A leucine on one of the target's helices is the most distinctive feature of this site: aromatic and aliphatic side chains of the starting nanobody crowd around it, from both the loops and the framework. The target is a saposin B-type domain-containing protein from Diabrotica balteata.

Target sequence: MKTTLFLAVLACVGLTVYGQKNDFFCDTCVSFATAIQNFVKEEIPLDQVEKDAQALCDLLPGDLKTFCEKDLLPEVEKIYNAVSSTSPQEICQDLELC

Starting nanobody: QVQLQESGGGLVQAGGSLRLSCAASGNLSDLIYVGWYRQAPGKEREFVAGILGGLIYYADSVKGRFTISRDNAKNTVYLQMNSLKPEDTAVYYCAAIYSRDPGAYWGQGTQVTVSS

Backbone model:
């Protein structure tokens, strides 16, 4: 009873549910790095990947757009160079976004 | 070049349902991002729902009522809209990013009108 009520309160404030700001940002980083991995597989050059990453950030809503622009876009080159040897999940852990 | 075409809009009573489709054309191998957006008269375009890789995002105003999904074989994305309200009245647009083509691509939009 206590644990169930506590979880319901946390869900109302978004701490333990998908879509919560912190979990959402980690998952978004992983999806962003995976998208870059797909660009690398298609042999898209870095300058084009940077433009497509900006276009992606422009399409995301509210806090996700800000996170994308401030925390992900500056790392595009690092991610681009790393995805051939390091998983998206590990990259996002190394960036301290997971 | 990529072309996106929305379909499935129309007139429906409050509490009703519609399913929108976004079909892509062209020689596409992978869809990176696809999203639904809407614009009511006199308002800015707003995000409704999107798929980035395996992640699905919803605007708070549509959570629990709308469901985004995709058919990978057809490169088609759907927006199932249930429990429709008059404030859902808008032109609905899809937008996408593909791995081989620069920038975002937009459809022409489909009108959804929800009467009280």

All structures and binding effects described here are computed predictions, and none has been measured. Numbering runs sequentially along each chain, without an antibody numbering scheme.

That leucine is target L59, part of a hydrophobic surface with F24, F39, L56 and L64. Polar target residues, including N38, E42 and D52, lie alongside. Every substitution is in the binder, and each mutant is built on and compared with the current lead, initially the starting nanobody.

## Mutant 1: Y33D+Y57F+Y98V

Binder Y33 packs against target L56 and L59. Binder Y57 meets target F24 and L64 and hydrogen-bonds to T28, while binder Y98 only grazes the surface. The predicted effect is strongly negative, with no reliable pose. Placing a charge against leucines is a plausible cause, though the substitutions cannot be separated.

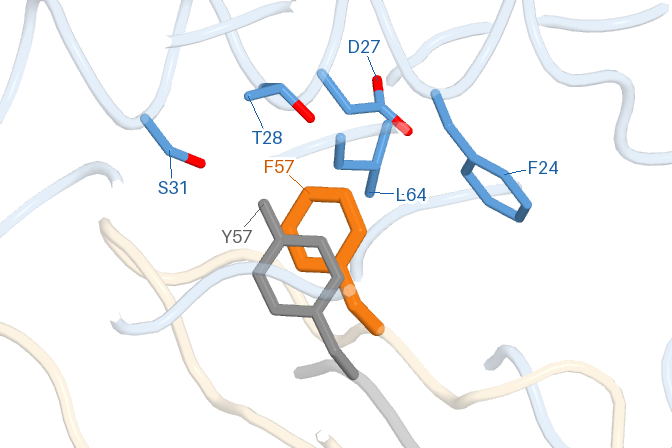
Y57F near target F24, T28 and L64, with the old side chain gray, the new one orange and target residues blue. Throughout, dashed lines are the polar contacts of just the one model drawn; the text counts only contacts that most of the models share.

## Mutant 2: L52I

In CDR2, binder L52 rests on target S31 and L56. The mutant ranks lower. Isoleucine keeps target L56 but trades S31 for L60, suggesting that side-chain shape matters here even when size and hydrophobicity are preserved.

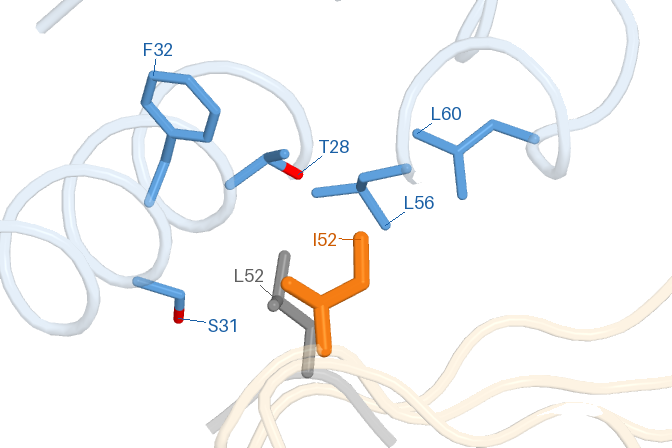
L52I among target S31, L56 and L60.

## Mutant 3: I32V+D101S+G103S

Binder I32 contacts target A35 and F39. Binder D101 brushes target D52, to which the backbone of binder G103 hydrogen-bonds. Together the substitutions are predicted to weaken binding. V32 keeps its partners, S101 makes no steady contact, and S103 loses the hydrogen bond, which may explain the decline.

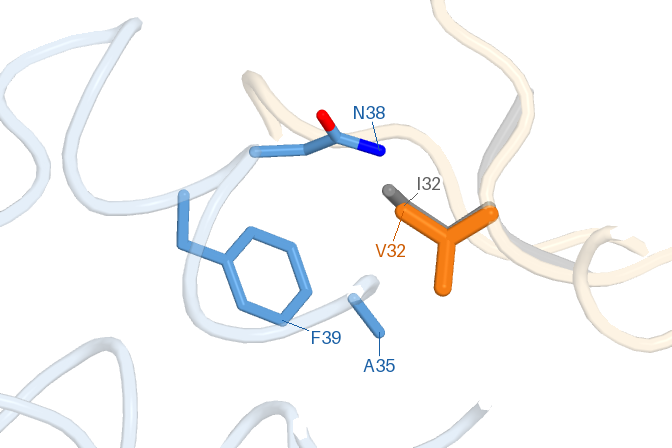
I32V beside target A35, N38 and F39.

## Mutant 4: Y33N

The ring of binder Y33, in CDR1, lies across target L56 and L59. Asparagine ranks far lower. It scarcely reaches either leucine, and the packing of binder L52 and hydrogen bond of binder G103 also disappear. The ring probably both covers the hydrophobic patch and seats the other loops.

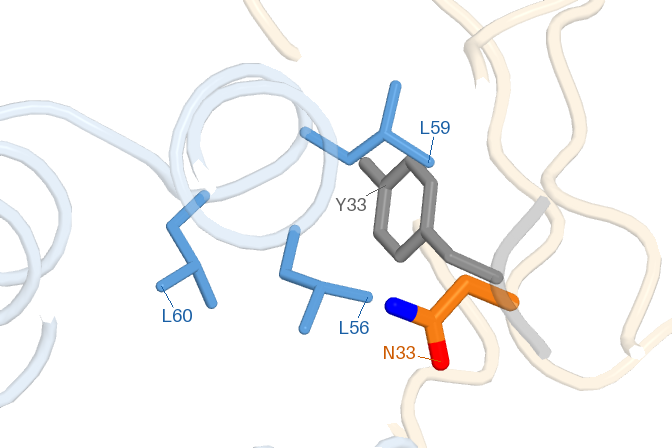
Y33N facing target L56, L59 and L60.

## Mutant 5: L55P+Y57G+G103A

Binder L55 sits against target D27 and S31, binder Y57 spans target F24, T28 and L64, and binder G103 bonds to target D52. The predicted effect is sharply negative, and no dependable pose emerges. Lost packing or altered backbone preferences could each be responsible.

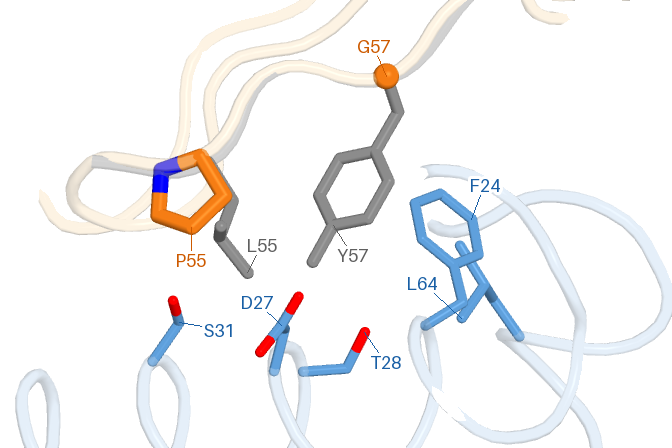
L55P and Y57G overlaid on the lead's pose, near target F24, D27, S31 and L64.

## Mutant 6: S29T

Binder S29, in CDR1, has no steady contact with the target. The ranking is essentially unchanged. Threonine makes none either, so its extra methyl group apparently has little to act on. The lead keeps serine.

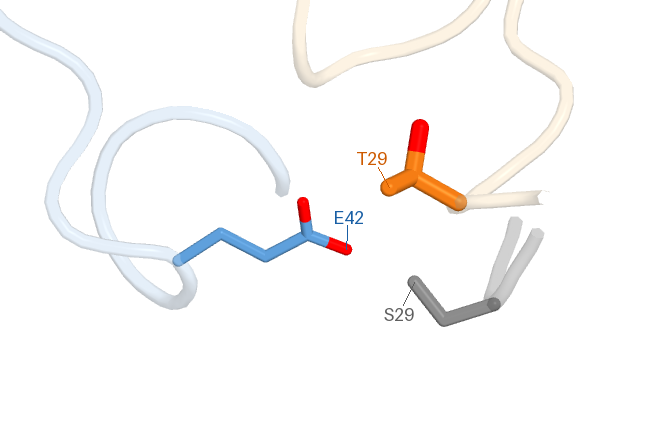
S29T with target E42.

## Mutant 7: G103Y

In CDR3, binder G103 hydrogen-bonds to target D52 through its backbone. Tyrosine is predicted to weaken binding. The bond disappears and the ring finds no steady partner, although binder P102 gains target K51. As serine also lost this bond, glycine may be what lets the backbone approach closely.

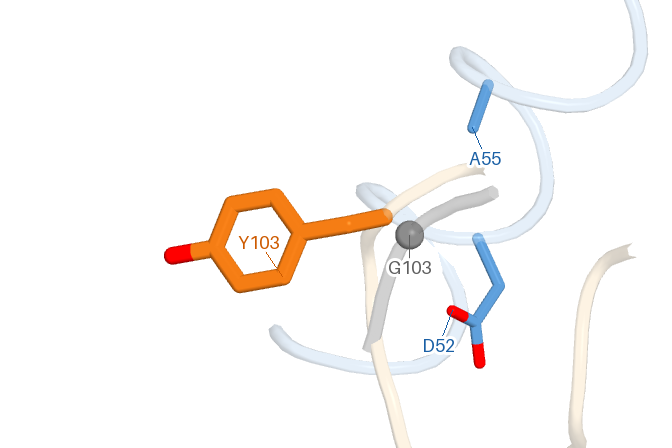
G103Y near target D52 and A55.

## Mutant 8: D30R+A95K+S99D

Binder D30 lies near the like charge of target E42, binder A95 skims target L59, and binder S99 contacts target F39. This combination ranks far lower and has no trustworthy pose. Any relief of repulsion by R30 may be outweighed by new charges beside hydrophobic residues.

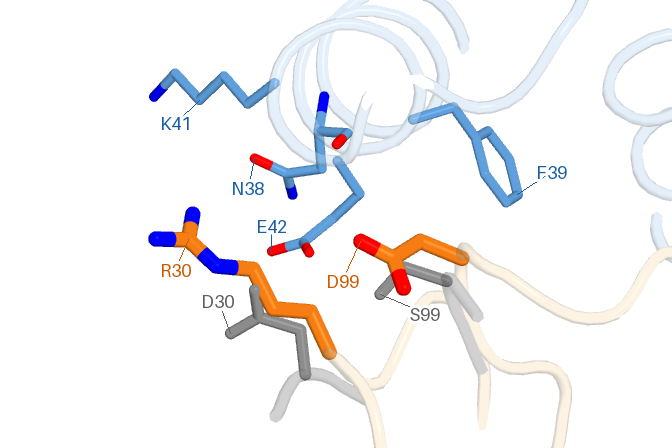
S99D and D30R overlaid on the lead's pose, near target N38, F39, K41 and E42.

## Mutant 9: Y57L

Binder Y57, in CDR2, packs against target F24 and L64 and hydrogen-bonds to T28. The predicted effect is positive, and this mutant becomes the current lead.

Leucine keeps both hydrophobic partners without the hydrogen bond. Binder L55 shifts from target S31 to T28, binder S99 moves from target F39 to N38, and binder P102 gains target I44. A smaller hydrophobic side chain may let the whole interface settle more comfortably.

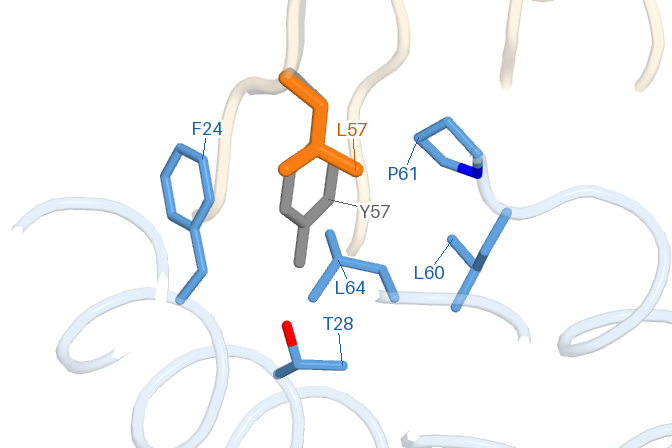
L57 replacing Y57 among target F24, T28, P61 and L64.

## Mutant 10: L55H+I56W+I97V

Binder L55 now contacts target D27 and T28, and binder I56 has no steady partner. Binder I97 packs against target A55, L56 and L59. The mutant ranks much lower, and its pose shifts. H55 and W56 engage the target's V17–Q20 stretch, while V97 retains only target L56. The new contacts apparently fail to compensate for disturbing the original fit.

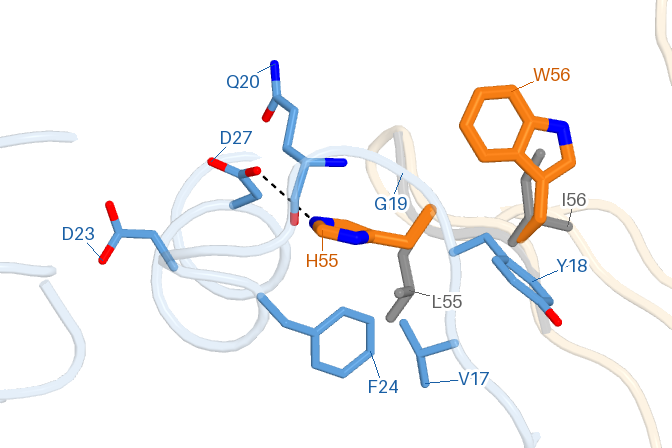
L55H and I56W near target V17, Y18, G19, Q20 and D27, with the old binder overlaid on the new pose.

## Mutant 11: L52G+Y98S+R100K

Binder L52 packs against target S31 and L56, and its backbone hydrogen-bonds to S31. Binder Y98 grazes target F39, and binder R100 forms a salt bridge with target E42. These substitutions are predicted to weaken binding greatly, leaving no credible pose. Lysine preserves the charge, so the lost leucine or tyrosine is more suspect, though neither is isolated.

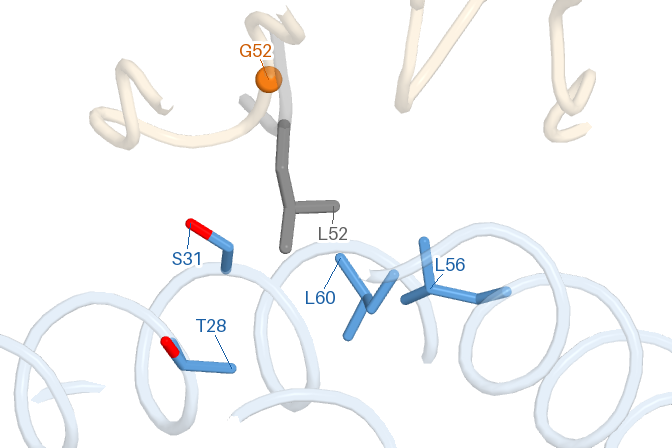
L52G near target T28, S31, L56 and L60.

## Mutant 12: S99G

Binder S99, in CDR3, rests against target N38. Glycine ranks lower. The backbones of binder G99 and R100 gain hydrogen bonds to target Q48, but the N38 contact goes, as does binder P102's contact with target I44. A side chain here may help hold the loop in shape.

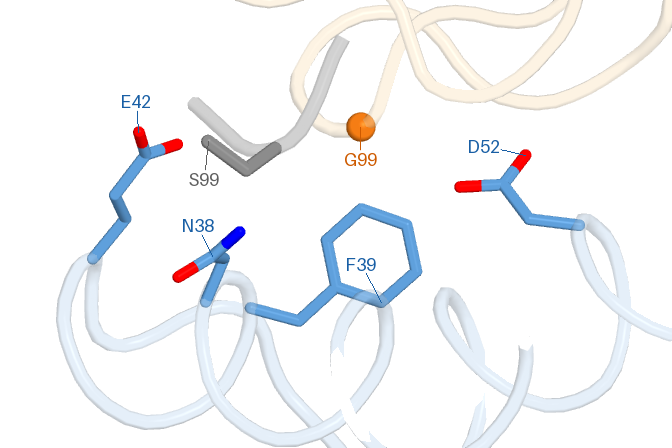
S99G near target N38, F39, E42 and D52.

## Mutant 13: S99T

The same serine, against target N38, now gains a methyl group. The predicted effect is neutral, so the lead stays. T99 reaches target N38, F39 and E42, while binder R100 loses packing against E42 and binder P102 leaves target I44. Gains and losses seem to cancel.

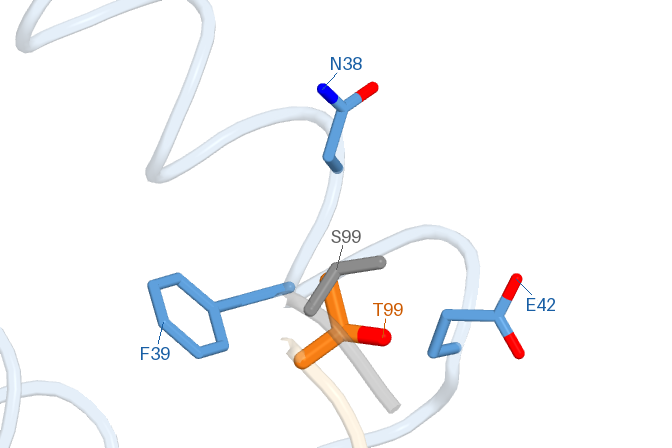
S99T beside target N38, F39 and E42.

## Mutant 14: P102Y

Binder P102 packs against target I44 and Q48. For tyrosine, the predicted effect is negative. The ring keeps target Q48 and exchanges I44 for K51, while binder S99 moves from target N38 to F39. Proline's compact shape and backbone restraint may suit this part of CDR3 better.

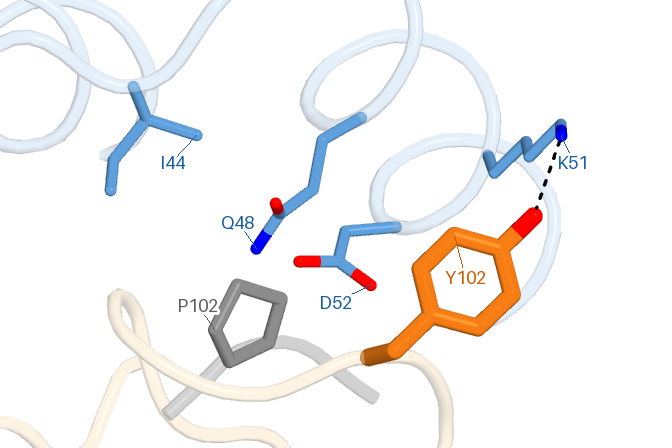
P102Y among target I44, Q48, K51 and D52.

## Mutant 15: R100H+P102L+G103H

Binder R100 pairs with target E42, binder P102 contacts target I44 and Q48, and binder G103 bonds to target D52. The mutant ranks far lower and adopts a different pose. Both the salt bridge and the hydrogen bond vanish, and L102 moves onto target A35, F39, D52 and A53. CDR3 probably loses the polar anchors that position it.

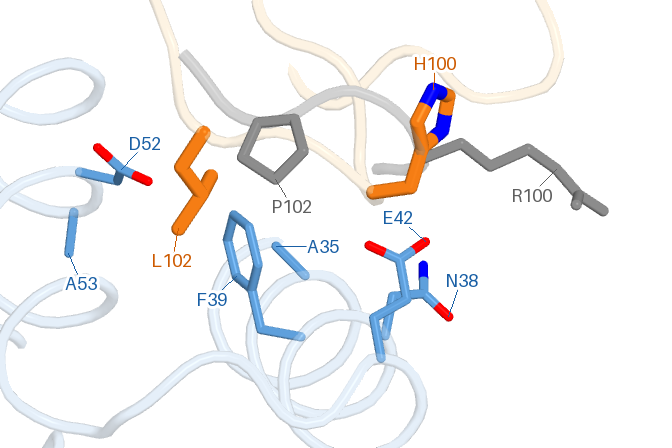
P102L and R100H near target A35, F39, E42 and D52, with the old binder overlaid on the new pose.

## Mutant 16: S29G+G53D+S99T

Neither binder S29 nor G53 contacts the target steadily, and binder S99 touches target N38. The combination is predicted to strengthen binding and becomes the current lead.

D53 packs against target T34 and hydrogen-bonds to N38, while T99 spans target N38, F39 and E42. Binder Y33 also gains target L60, although binder L52 loses its hydrogen bond to target S31. Since S99T alone was neutral and G29 makes no steady contact, D53 is the likeliest contributor, but it is never tested alone.

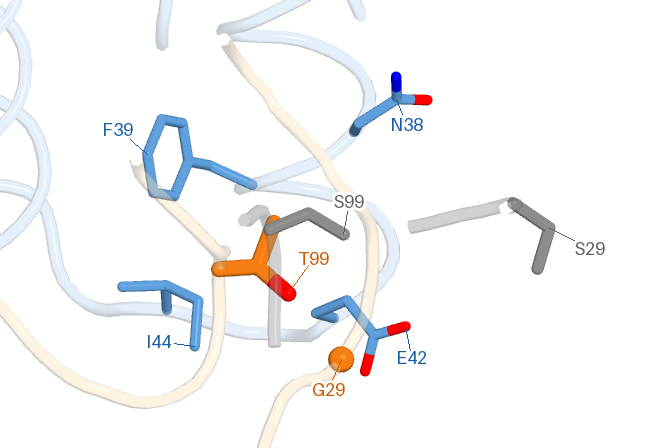
S99T and S29G with target N38, F39, E42 and I44.

## Mutant 17: Y33N+L52Q+L55Y

Binder Y33 covers target L56, L59 and L60. Binder L52 contacts target S31 and L56, and binder L55 meets target D27 and T28. The predicted effect is strongly negative, with no reliable pose. Y33N was already very costly alone, and glutamine probably removes more hydrophobic cover from target L56.

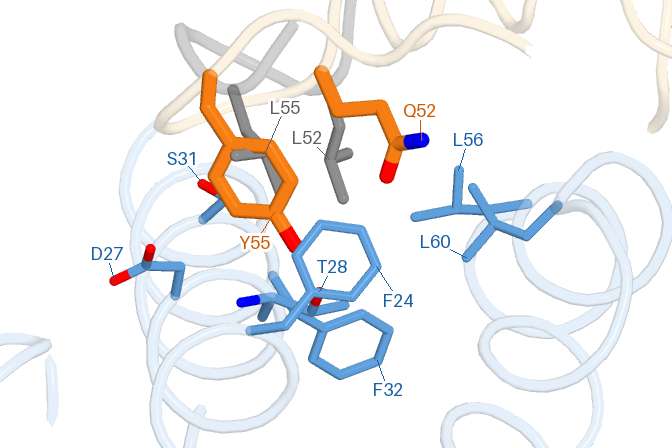
L55Y and L52Q overlaid on the lead's pose, near target D27, T28, S31 and L56.

## Mutant 18: L55P+Y98I+A104V

Binder L55 lies against target D27 and T28. Binder Y98 brushes target F39 and D52, and binder A104 brushes target A55 and L59. The mutant ranks much lower. P55 exchanges target T28 for S31, I98 remains peripheral, and V104 packs against target L59. Binder Y33 loses target L60, and binder D53 loses target T34. These modest changes do not readily explain so large a drop, though proline may distort CDR2.

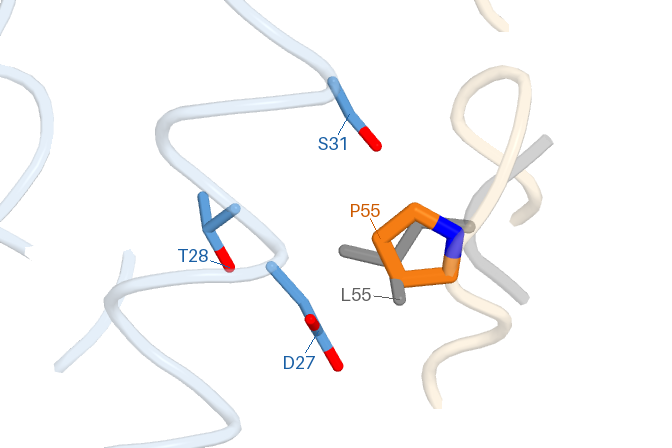
L55P beside target D27, T28 and S31.

## Mutant 19: D101A

Binder D101 only skims target Q48. Alanine ranks about the same, and the lead is retained. A101 just grazes target D52, suggesting that this position contributes little directly.

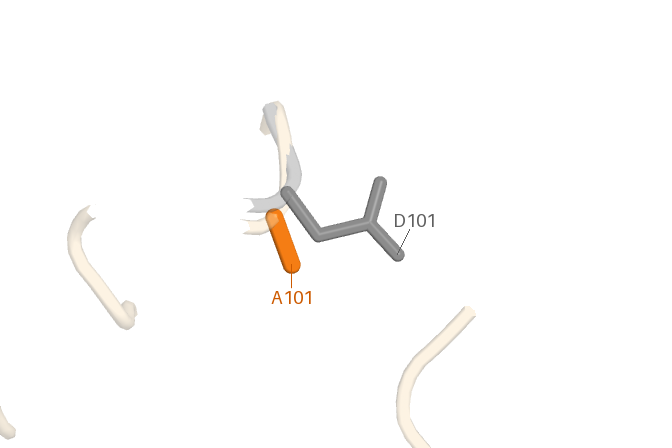
D101A, with no target residue close enough to be drawn.

## What this target wants from a binder

The best design is mutant 16, which carries S29G+G53D+Y57L+S99T. It ranks higher than the starting nanobody, and its interface is predicted with confidence.

Final sequence: QVQLQESGGGLVQAGGSLRLSCAASGNLGDLIYVGWYRQAPGKEREFVAGILDGLILYADSVKGRFTISRDNAKNTVYLQMNSLKPEDTAVYYCAAIYTRDPGAYWGQGTQVTVSS

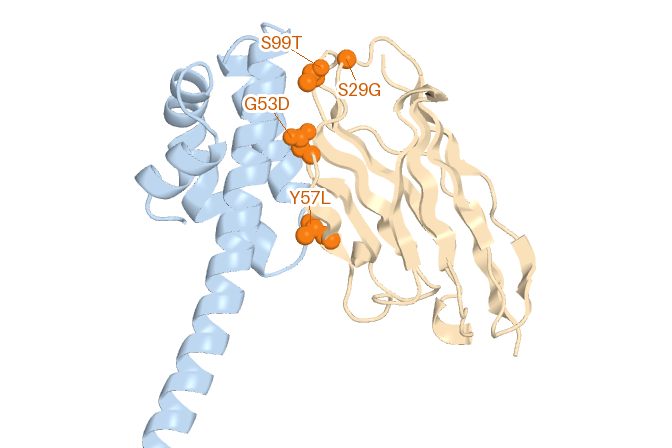
The final complex, with the target pale blue, the binder pale orange and side chains that differ from the start as orange spheres.

The predictions favor hydrophobic cover over target L56, L59 and L60, supplied by binder Y33, L52 and I97. Framework Y37 and W106 also contact target L59, and framework F47 meets target P61, though none of these is varied. Against target F24 and L64, leucine at binder position 57 is preferred to tyrosine.

Around that core, the favored design places binder D53 and a small side chain at position 99 against target N38. It keeps binder R100 paired with target E42, a compact proline at 102, and glycine at 103 for the backbone bond to target D52. Binder positions 29 and 101 tolerate the small changes tried.

The predictions argue against small polar residues at binder position 33, isoleucine at 52, glycine at 99 and tyrosine at 102 or 103. Every mutant that replaces binder L55 also ranks far lower, although always with other substitutions present.